This note follows a nanobody (VHH) of 124 residues through successive rounds of substitution against PtsN from Leptonema, a putative PTS IIA-like nitrogen-regulatory protein. Every structure and every judgement of binding reported here was computed; nothing was measured at the bench. Residues are numbered sequentially along each chain as shown, not by an antibody scheme.

Target sequence: MNLKDIIPADRIFHYSESPADKYALLEDLMDRTLAGTAFVNKREKILEALLDRERSMSTGIGSGIAIPHCSTQHIEGMLASIAILNEKLPFEAVDDRPVGIVVLLLLSRNDFDRHIKTLAAIARAFNQENLRDAVAATTTADEVVALFEKLG

Starting design: QVQLQESGGGLVQAGGSLRLSCAASEHNDSTKALGWFRQAPGKEREFVAAIFLRGGRTYYADSVKGRFTISRDNAKRTQYLQMSSLKPEDTAVYYCAASLFYLFPGYEEFYDYWGQGTQVTVSS

In silico complex, binder last:
Amino acid sequence: MNLKDIIPADRIFHYSESPADKYALLEDLMDRTLAGTAFVNKREKILEALLDRERSMSTGIGSGIAIPHCSTQHIEGMLASIAILNEKLPFEAVDDRPVGIVVLLLLSRNDFDRHIKTLAAIARAFNQENLRDAVAATTTADEVVALFEKLG
Amino acid sequence: QVQLQESGGGLVQAGGSLRLSCAASEHNDSTKALGWFRQAPGKEREFVAAIFLRGGRTYYADSVKGRFTISRDNAKRTQYLQMSSLKPEDTAVYYCAASLFYLFPGYEEFYDYWGQGTQVTVSS
Repeated sequence: MNLKDIIPADRIFHYSESPADKYALLEDLMDRTLAGTAFVNKREKILEALLDRERSMSTGIGSGIAIPHCSTQHIEGMLASIAILNEKLPFEAVDDRPVGIVVLLLLSRNDFDRHIKTLAAIARAFNQENLRDAVAATTTADEVVALFEKLG
Repeated sequence: QVQLQESGGGLVQAGGSLRLSCAASEHNDSTKALGWFRQAPGKEREFVAAIFLRGGRTYYADSVKGRFTISRDNAKRTQYLQMSSLKPEDTAVYYCAASLFYLFPGYEEFYDYWGQGTQVTVSS
């Protein structure tokens, strides 16, 4: 599985300033991810599911990475996006380090097994220090796509 | 090659206690989390407990909360599952597992290394 096939260029966002906290970030990133899709009509339901999931257990997996996600009936298929933060944000991550790369997944409830495999694959990809460092150093979405093609 | 070996399984009466151990064949500094799963005959393998090596946070399946305790002895590179107030429905093969990354403790897809399993049988 290649990350460029999961996260297209128009869902790669560089943040020069971070929102106030992880919840404000998740709302902003989710809105950018839903923009232009039919799912925007269910925005409030999707946001509720996303924030509820993050509140139940932080998705900060360590090494500056978080993978916030939710499974909801209001999404068909899968929508993925990435936020690359110039200013790292507290995320209550398992290693207590702030997060600078946030990979959002909005998932259909109906394809649970595929979604778990996708989550695991993304976590394994970002377990690679060279990928994390290279992505953190980017300034444009095209640079990130090129890295996903080369390293992902 | 990291290999995990469970021990401490056996037969116990309902209400009893049992302590499972899991030893690693070699040190792996990249390990982020340790977990226990179980599989009853004819059922899918299910999550039991996990411990994060950094910070020591623990997580438990609802069915075992308050009865089971996961811990680790870093000096011996051994993790333990202390099981108390055992019920017949706890009968299963118990597997220990290790992850080089962590996202969610409840999904076996996040664990990279697995033991061979140890049988726990709880008689009524």

In the starting model the binder used CDR2 and, above all, CDR3. In CDR2, F52 lay against V94 of the target, R57 formed a salt bridge with D96 and a hydrogen bond to the backbone of E92, and Y59 met M57. R54 rested on D95 but also had the like charge of R97 nearby. In CDR3, Y102 reached V94, L103 reached I61, F104 sat against T59 and H69, and P105 touched M57. Farther along the loop, F101, Y107, E109 and F110 covered the target's helical surface from F112 to N127, while D112 formed a salt bridge with R124. Each variant below was built on the best design so far.

The first variant carried F110Q/D112A, both in CDR3, and its predicted binding was weaker than that of the starting design. F110 had lain against L119 and A120, and D112 had paired with R124. The variant could not be placed reliably on the target, so its new contacts are unknown. Putting a polar amide on a hydrophobic patch and removing a charge partner could each have contributed. The starting design was kept.

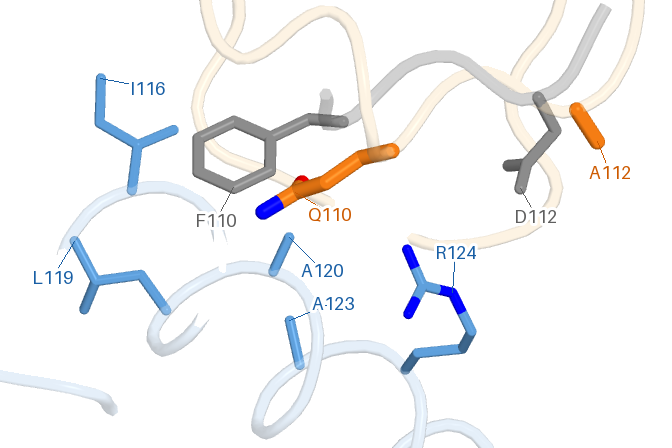
Close-up of F110Q/D112A, with old side chains in gray, new ones in orange, and target residues I116, L119, A120, A123 and R124 in blue. Here and below, any dashes link polar atoms that lie close in one sampled model; a bond that most other predictions lack is treated as absent in the text.

The next variant, F104G/E109D, also in CDR3, was predicted to be neutral. G104 gave up the contacts of F104 with T59 and H69, keeping only a slight touch on M57. D109 exchanged the contact of E109 with I116 for a salt bridge with K117, and its backbone hydrogen bond to R124 remained. F110 gained I116 while F101 lost N127. The new charge pair may have offset the lost ring, but the pair of substitutions cannot be separated. Neither was carried forward.

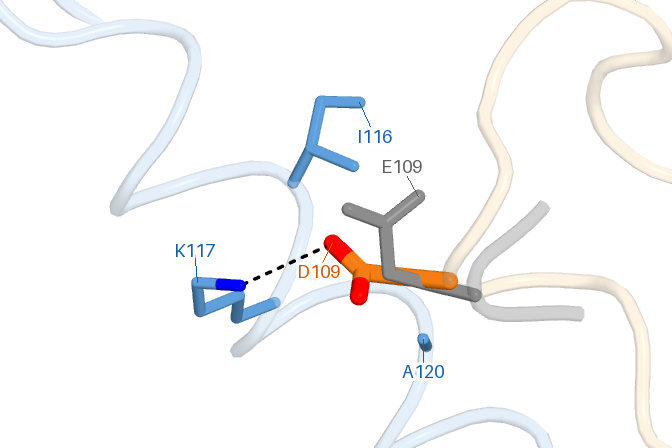
Close-up of E109D, with target residues I116, K117 and A120.

R57F/Y107R changed one residue in CDR2 and one in CDR3, and predicted binding was weaker. R57 had paired with D96 and bonded to the backbone of E92; Y107 had rested on F112 and I116. No dependable placement emerged for the variant. A plausible reading is that the swap removed a positive charge facing an acidic residue and put one where an aromatic ring had met hydrophobic side chains. The starting design still stood.

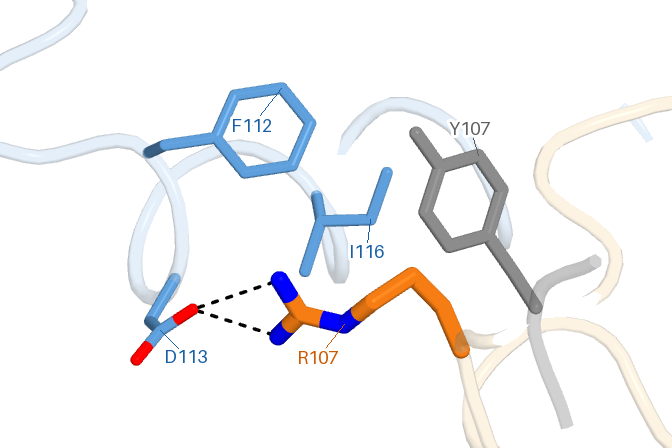
Close-up of Y107R, with target residues F112, D113 and I116.

F52I/F104G paired a CDR2 substitution with the glycine already seen in CDR3, and it brought a predicted gain. Both new residues made less contact than the old: I52 only grazed V94, and G104 only grazed M57. Elsewhere, R54 formed a salt bridge with D96, F101 gained I61 but lost N127, Y102 gained M57, and F110 lost L119. The new salt bridge is the likeliest source of the gain, though this is an inference and neither substitution can be credited alone. Both became part of the best design so far.

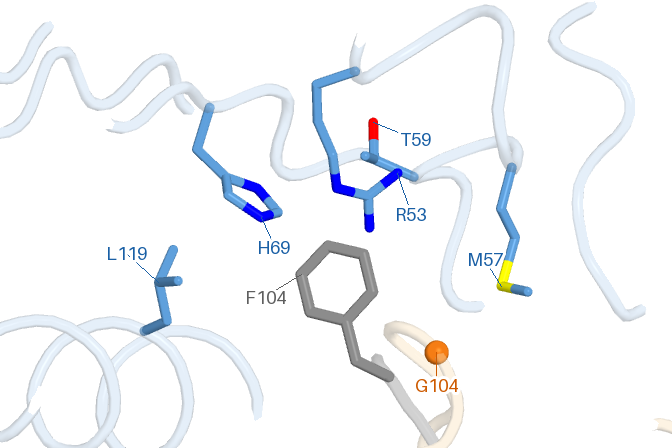
Close-up of F104G, with target residues R53, M57, T59, H69 and L119.

N28T/I52N, in CDR1 and CDR2, was predicted to be strongly deleterious. N28 had no steady contact with the target, and I52 had only a light one with V94. The model gave no trustworthy placement for the variant. Asparagine is a poorer neighbor for V94 than isoleucine, but so light a contact does not explain so large a loss. Both substitutions were dropped.

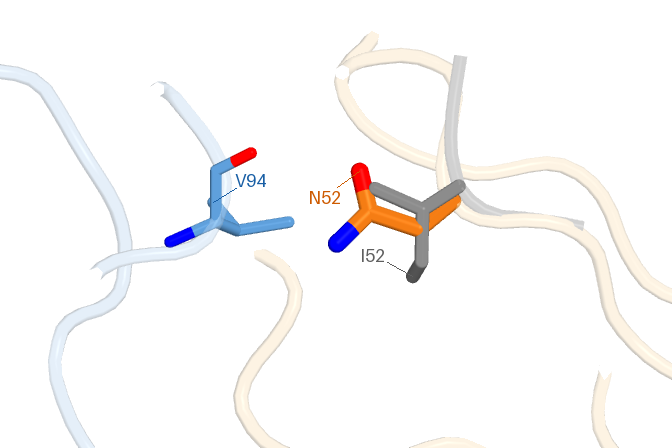
Close-up of I52N beside target residue V94, with the variant laid onto the earlier design's pose.

F101L/D112G, in CDR3, was followed by a large predicted loss. F101 had covered I61, A120, A123 and R124, and D112 had held its salt bridge with R124. With both replaced, the binder's position became uncertain. Leucine is hydrophobic but lacks the aromatic ring, and glycine has no charge to offer R124; either change might have mattered. The best design so far was unchanged.

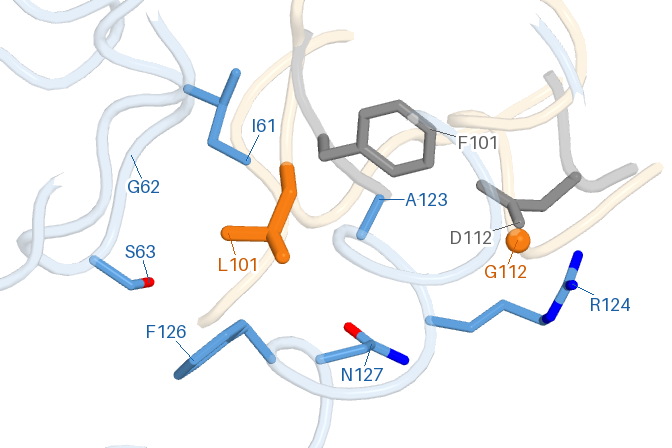
Close-up of F101L/D112G, with target residues I61, G62, S63, A123, R124, F126 and N127.

F101W/E109S returned to the same part of CDR3, and predicted binding was far weaker. Here F101 gave way to a larger aromatic residue, while E109, which had rested on I116 and bonded to R124 through its backbone, became a short, uncharged serine. The variant had no reliable pose. Tryptophan's extra bulk may not have suited the space filled by phenylalanine, but the effect of E109S cannot be subtracted. Neither substitution was retained.

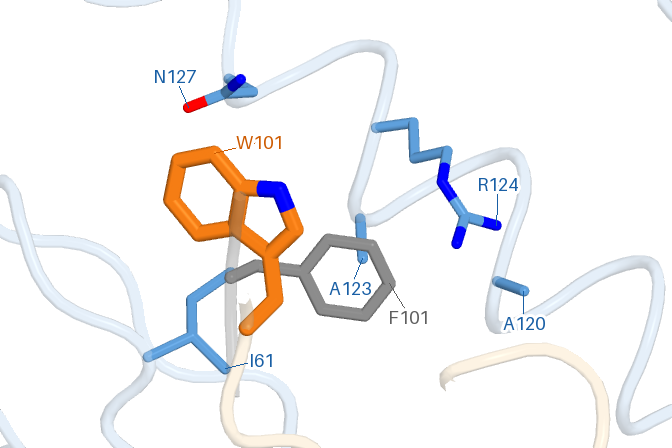
Close-up of F101W, with target residues I61, A120, A123, R124 and N127.

L103F/E109D, again in CDR3, was predicted to be strongly deleterious. L103 had touched T59, I61, H69 and L119, with its backbone bonded to R53. The model lost confidence in where the variant sat. Because E109D had been neutral alongside F104G, suspicion falls on L103F, whose ring may be too large for the leucine's place; the different background leaves this unproven. The earlier design was kept.

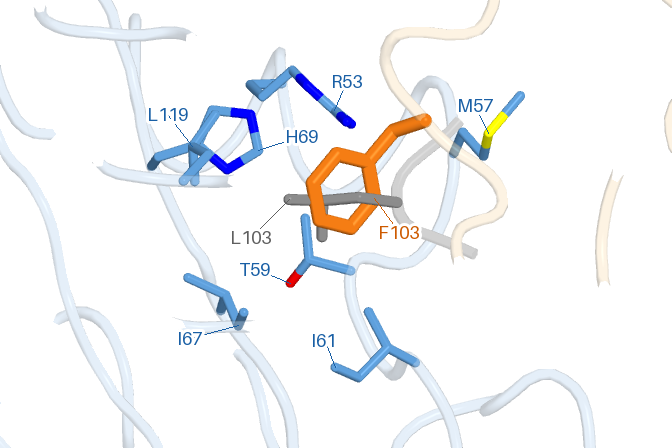
Close-up of L103F, with target residues R53, M57, T59, I61, I67, H69 and L119.

G104L/F110V exchanged two more CDR3 residues, with a large predicted loss. G104 had offered only a faint contact with M57, whereas F110 had lain against I116 and A120. No stable placement could be assigned. Valine is hydrophobic but much smaller than phenylalanine, so it probably covered less of the helical surface, although the part played by G104L is unknown. The best design so far stayed as it was.

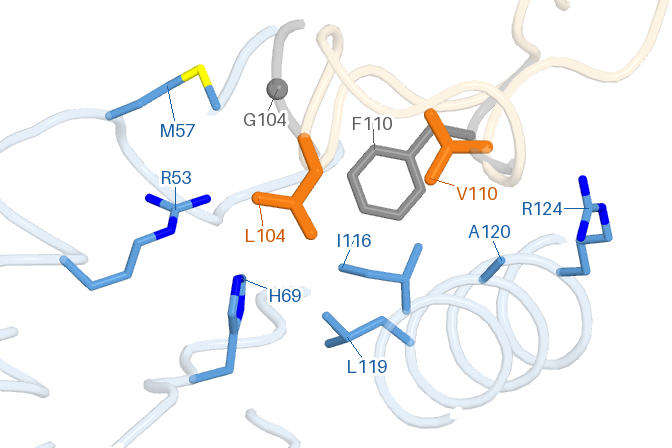
Close-up of F110V/G104L, with target residues R53, M57, H69, I116, L119, A120 and R124.

Y102D/Y111N, both in CDR3, left predicted binding far weaker. Y102 had rested on M57, and Y111 had bonded to R124 through its backbone, a link that does not directly require the tyrosine side chain. The variant's pose was unresolved. A charged aspartate is a poor match for hydrophobic M57, which may account for part of the loss. Both tyrosines were kept.

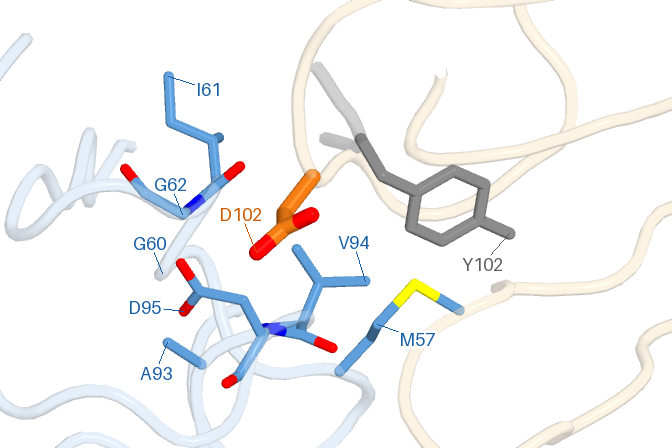
Close-up of Y102D with target residues M57, G60, I61, G62, A93, V94 and D95, the variant laid onto the earlier design's pose.

T31I/R54Y, in CDR1 and CDR2, was predicted to be beneficial. R54 had rested on D95 and paired with D96. Y54 lay against both aspartates and hydrogen-bonded to D96, so the salt bridge was replaced rather than simply lost. Tyrosine's ability to combine a polar link with aromatic contact may have helped. Residue 31 had no steady target contact before or after, so its contribution is unexplained; L103 also lost L119. Both substitutions were carried forward.

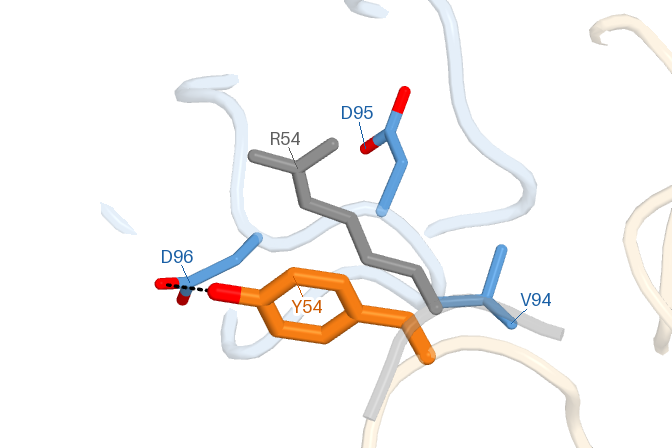
Close-up of R54Y, with target residues V94, D95 and D96.

F101M/F110I replaced two CDR3 rings with aliphatic side chains, and the predicted loss was large. This time the pose was readable. M101 kept A123 and R124 and gained N127, but gave up I61 and A120; I110 kept A120 but lost I116. L103 exchanged T59 for L119, and P105 gained M57. Hydrophobic character alone was apparently not enough to replace the two rings. The phenylalanines stayed.

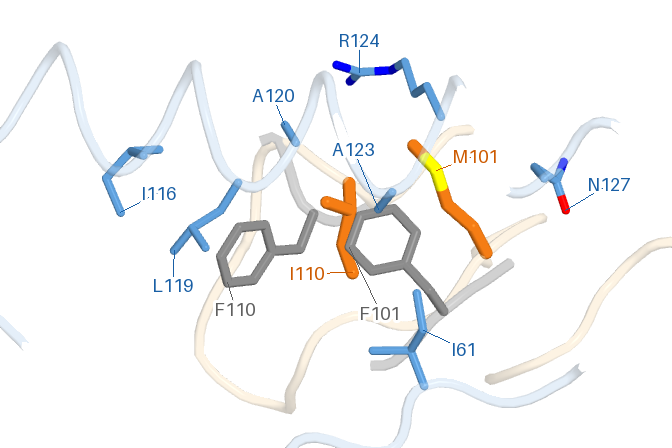
Close-up of F101M/F110I, with target residues I61, I116, L119, A120, A123, R124 and N127.

F101W/G104R tested tryptophan again beside a new charge in CDR3, and predicted binding was far weaker. W101 kept I61, A123 and R124, gained N127 and lost A120. R104 bonded to H69 and lay against F112 and I116, but came close to the like-charged R53. Y102 gained hydrogen bonds to the backbones of S58 and G60, and E109 gained K117; Y54 lost D95 and D96, and Y111 lost its backbone bond to R124. Repulsion between the arginines may have outweighed the added contacts. Neither substitution was adopted.

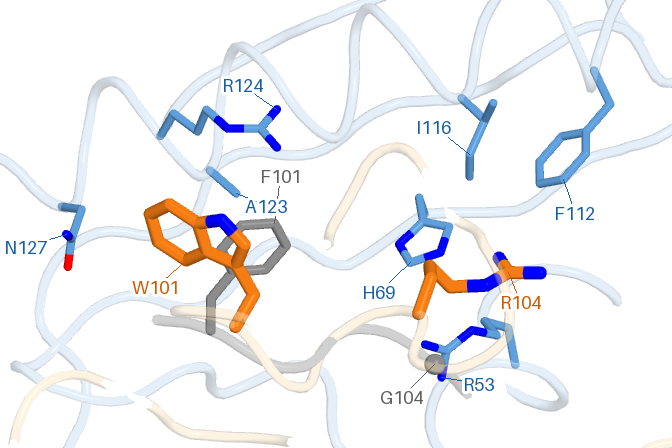
Close-up of F101W/G104R, with target residues R53, H69, F112, I116, A123, R124 and N127.

I52L/Y111V, in CDR2 and CDR3, gave a predicted loss. L52 rested on V94 just as I52 had, whereas V111 merely brushed R124 and lacked the former backbone hydrogen bond. L103 lost its backbone bond to R53 and its contacts with T59 and I61. F101 gained N127, Y102 gained I61, and Y107 bonded to R53. The disruption around L103 probably cost more than these gains returned. The best design so far remained in place.

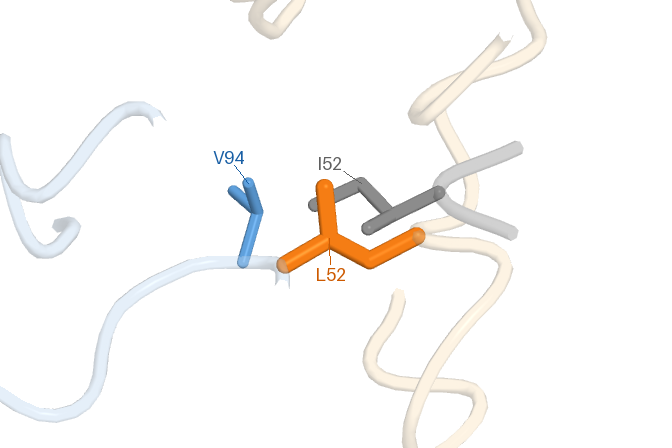
Close-up of I52L, with target residue V94.

Y102H/G104F changed two CDR3 positions, and its predicted binding was far stronger. H102 kept M57 and V94, added I61 and hydrogen-bonded to the backbone of S58. F104, the residue found here in the starting design, now met H69, F112, I116 and L119. R57 gained a bond to the backbone of S56, F101 gained N127, and Y54 moved from D95 and D96 to V94; Y59 lost M57. An aromatic ring filling a largely hydrophobic site that glycine had left open may explain much of the gain, but the two substitutions were not tested apart. Both were carried forward.

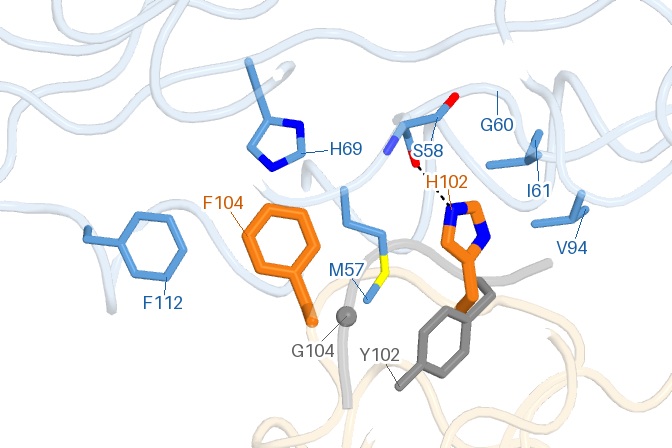
Close-up of Y102H/G104F, with target residues M57, S58, G60, I61, H69, V94 and F112.

L103N/F110M, in CDR3, was predicted to be deleterious. L103 had touched T59, I61 and I67; N103 only skimmed I61 and V94. M110 kept L119 and A120 but lost I116. The whole pose shifted: F101 lost I61, H102 lost M57, and R57 bonded to the backbone of A93 instead of S56, while I52 gained V94 and Y54 gained D95. A polar side chain in leucine's hydrophobic setting is a likely contributor. Both substitutions were set aside.

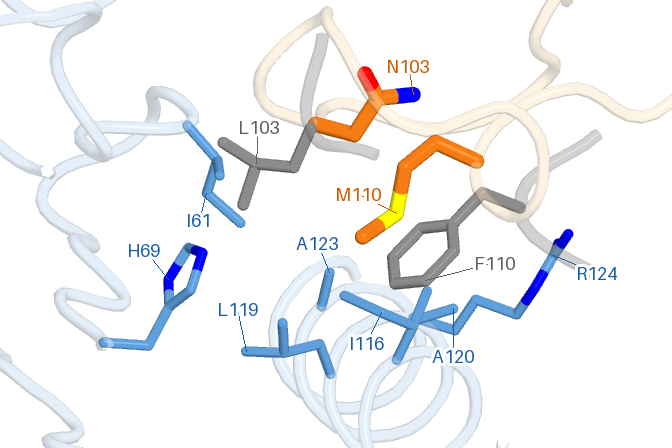
Close-up of F110M/L103N, with target residues I61, H69, I116, L119, A120, A123 and R124.

I52L/P105Y, in CDR2 and CDR3, was predicted to be neutral. L52 rested more fully on M57 than I52 had, and Y105 added a marginal contact with the same residue. L103 exchanged I67 for H69, and F104 lost I116. These small gains and losses plausibly balanced. The best design so far was left unchanged.

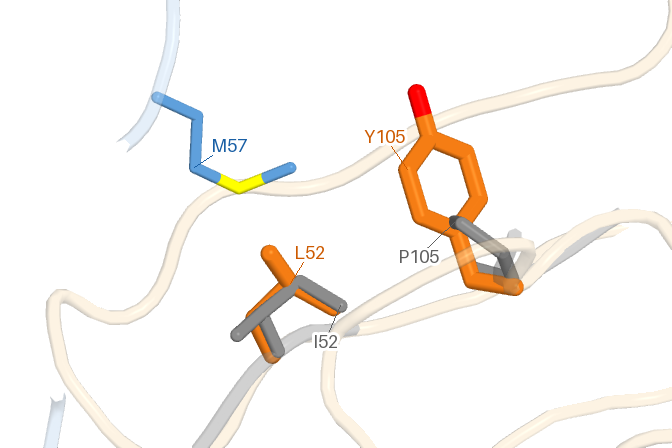
Close-up of I52L/P105Y, with target residue M57.

The overall best was therefore the Y102H/G104F variant. Relative to the starting design it carries T31I/F52I/R54Y/Y102H, with phenylalanine restored at 104, and its predicted binding is far stronger.

Best design: QVQLQESGGGLVQAGGSLRLSCAASEHNDSIKALGWFRQAPGKEREFVAAIILYGGRTYYADSVKGRFTISRDNAKRTQYLQMSSLKPEDTAVYYCAASLFHLFPGYEEFYDYWGQGTQVTVSS

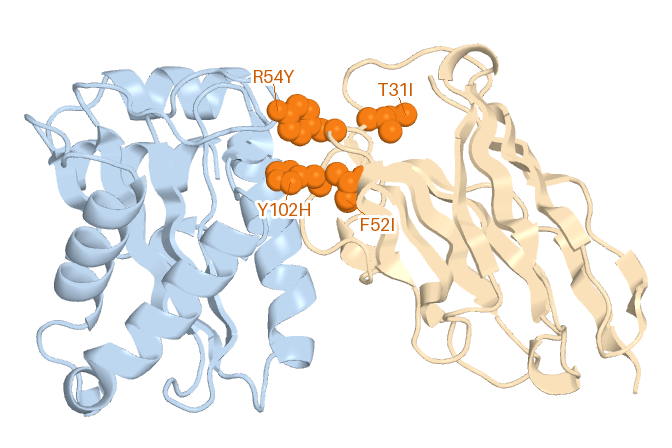
The whole complex of the best design, with the target in pale blue, the binder in pale orange, and the side chains that differ from the starting design as orange spheres.

Taken together, the predictions favor a binder whose CDR3 covers the hydrophobic and helical surface of PtsN. At 101 and 110 they favor phenylalanine: leucine, methionine and tryptophan at 101, and glutamine, valine, isoleucine and methionine at 110, all appeared in weaker variants, though always with a second substitution. Position 103 seems to want leucine, since neither a larger ring nor a polar asparagine served. Position 104 is more conditional. Glycine was tolerated early, but phenylalanine belonged to the strongest design, while leucine and arginine appeared in much weaker ones.

Histidine at 102 suits the mixed site formed by M57, I61, V94 and the backbone of S58; aspartate there is best avoided. At 54, tyrosine is favored over arginine, and at 52 a modest aliphatic residue appears sufficient, with asparagine a doubtful choice. Keeping D112 opposite R124, Y107 against F112 and I116, and R57 near S56 is also supported, though less firmly, because their replacements were never tested alone. Glutamate at 109 is a reasonable default: aspartate was neutral in one pairing but not in another. Y111 is also best kept, as both variants that replaced it were weaker. The benefit of isoleucine at 31 remains unexplained. Above all, the predictions advise against placing polar groups on the hydrophobic patch, bringing positive charge near R53, or trimming the CDR3 rings.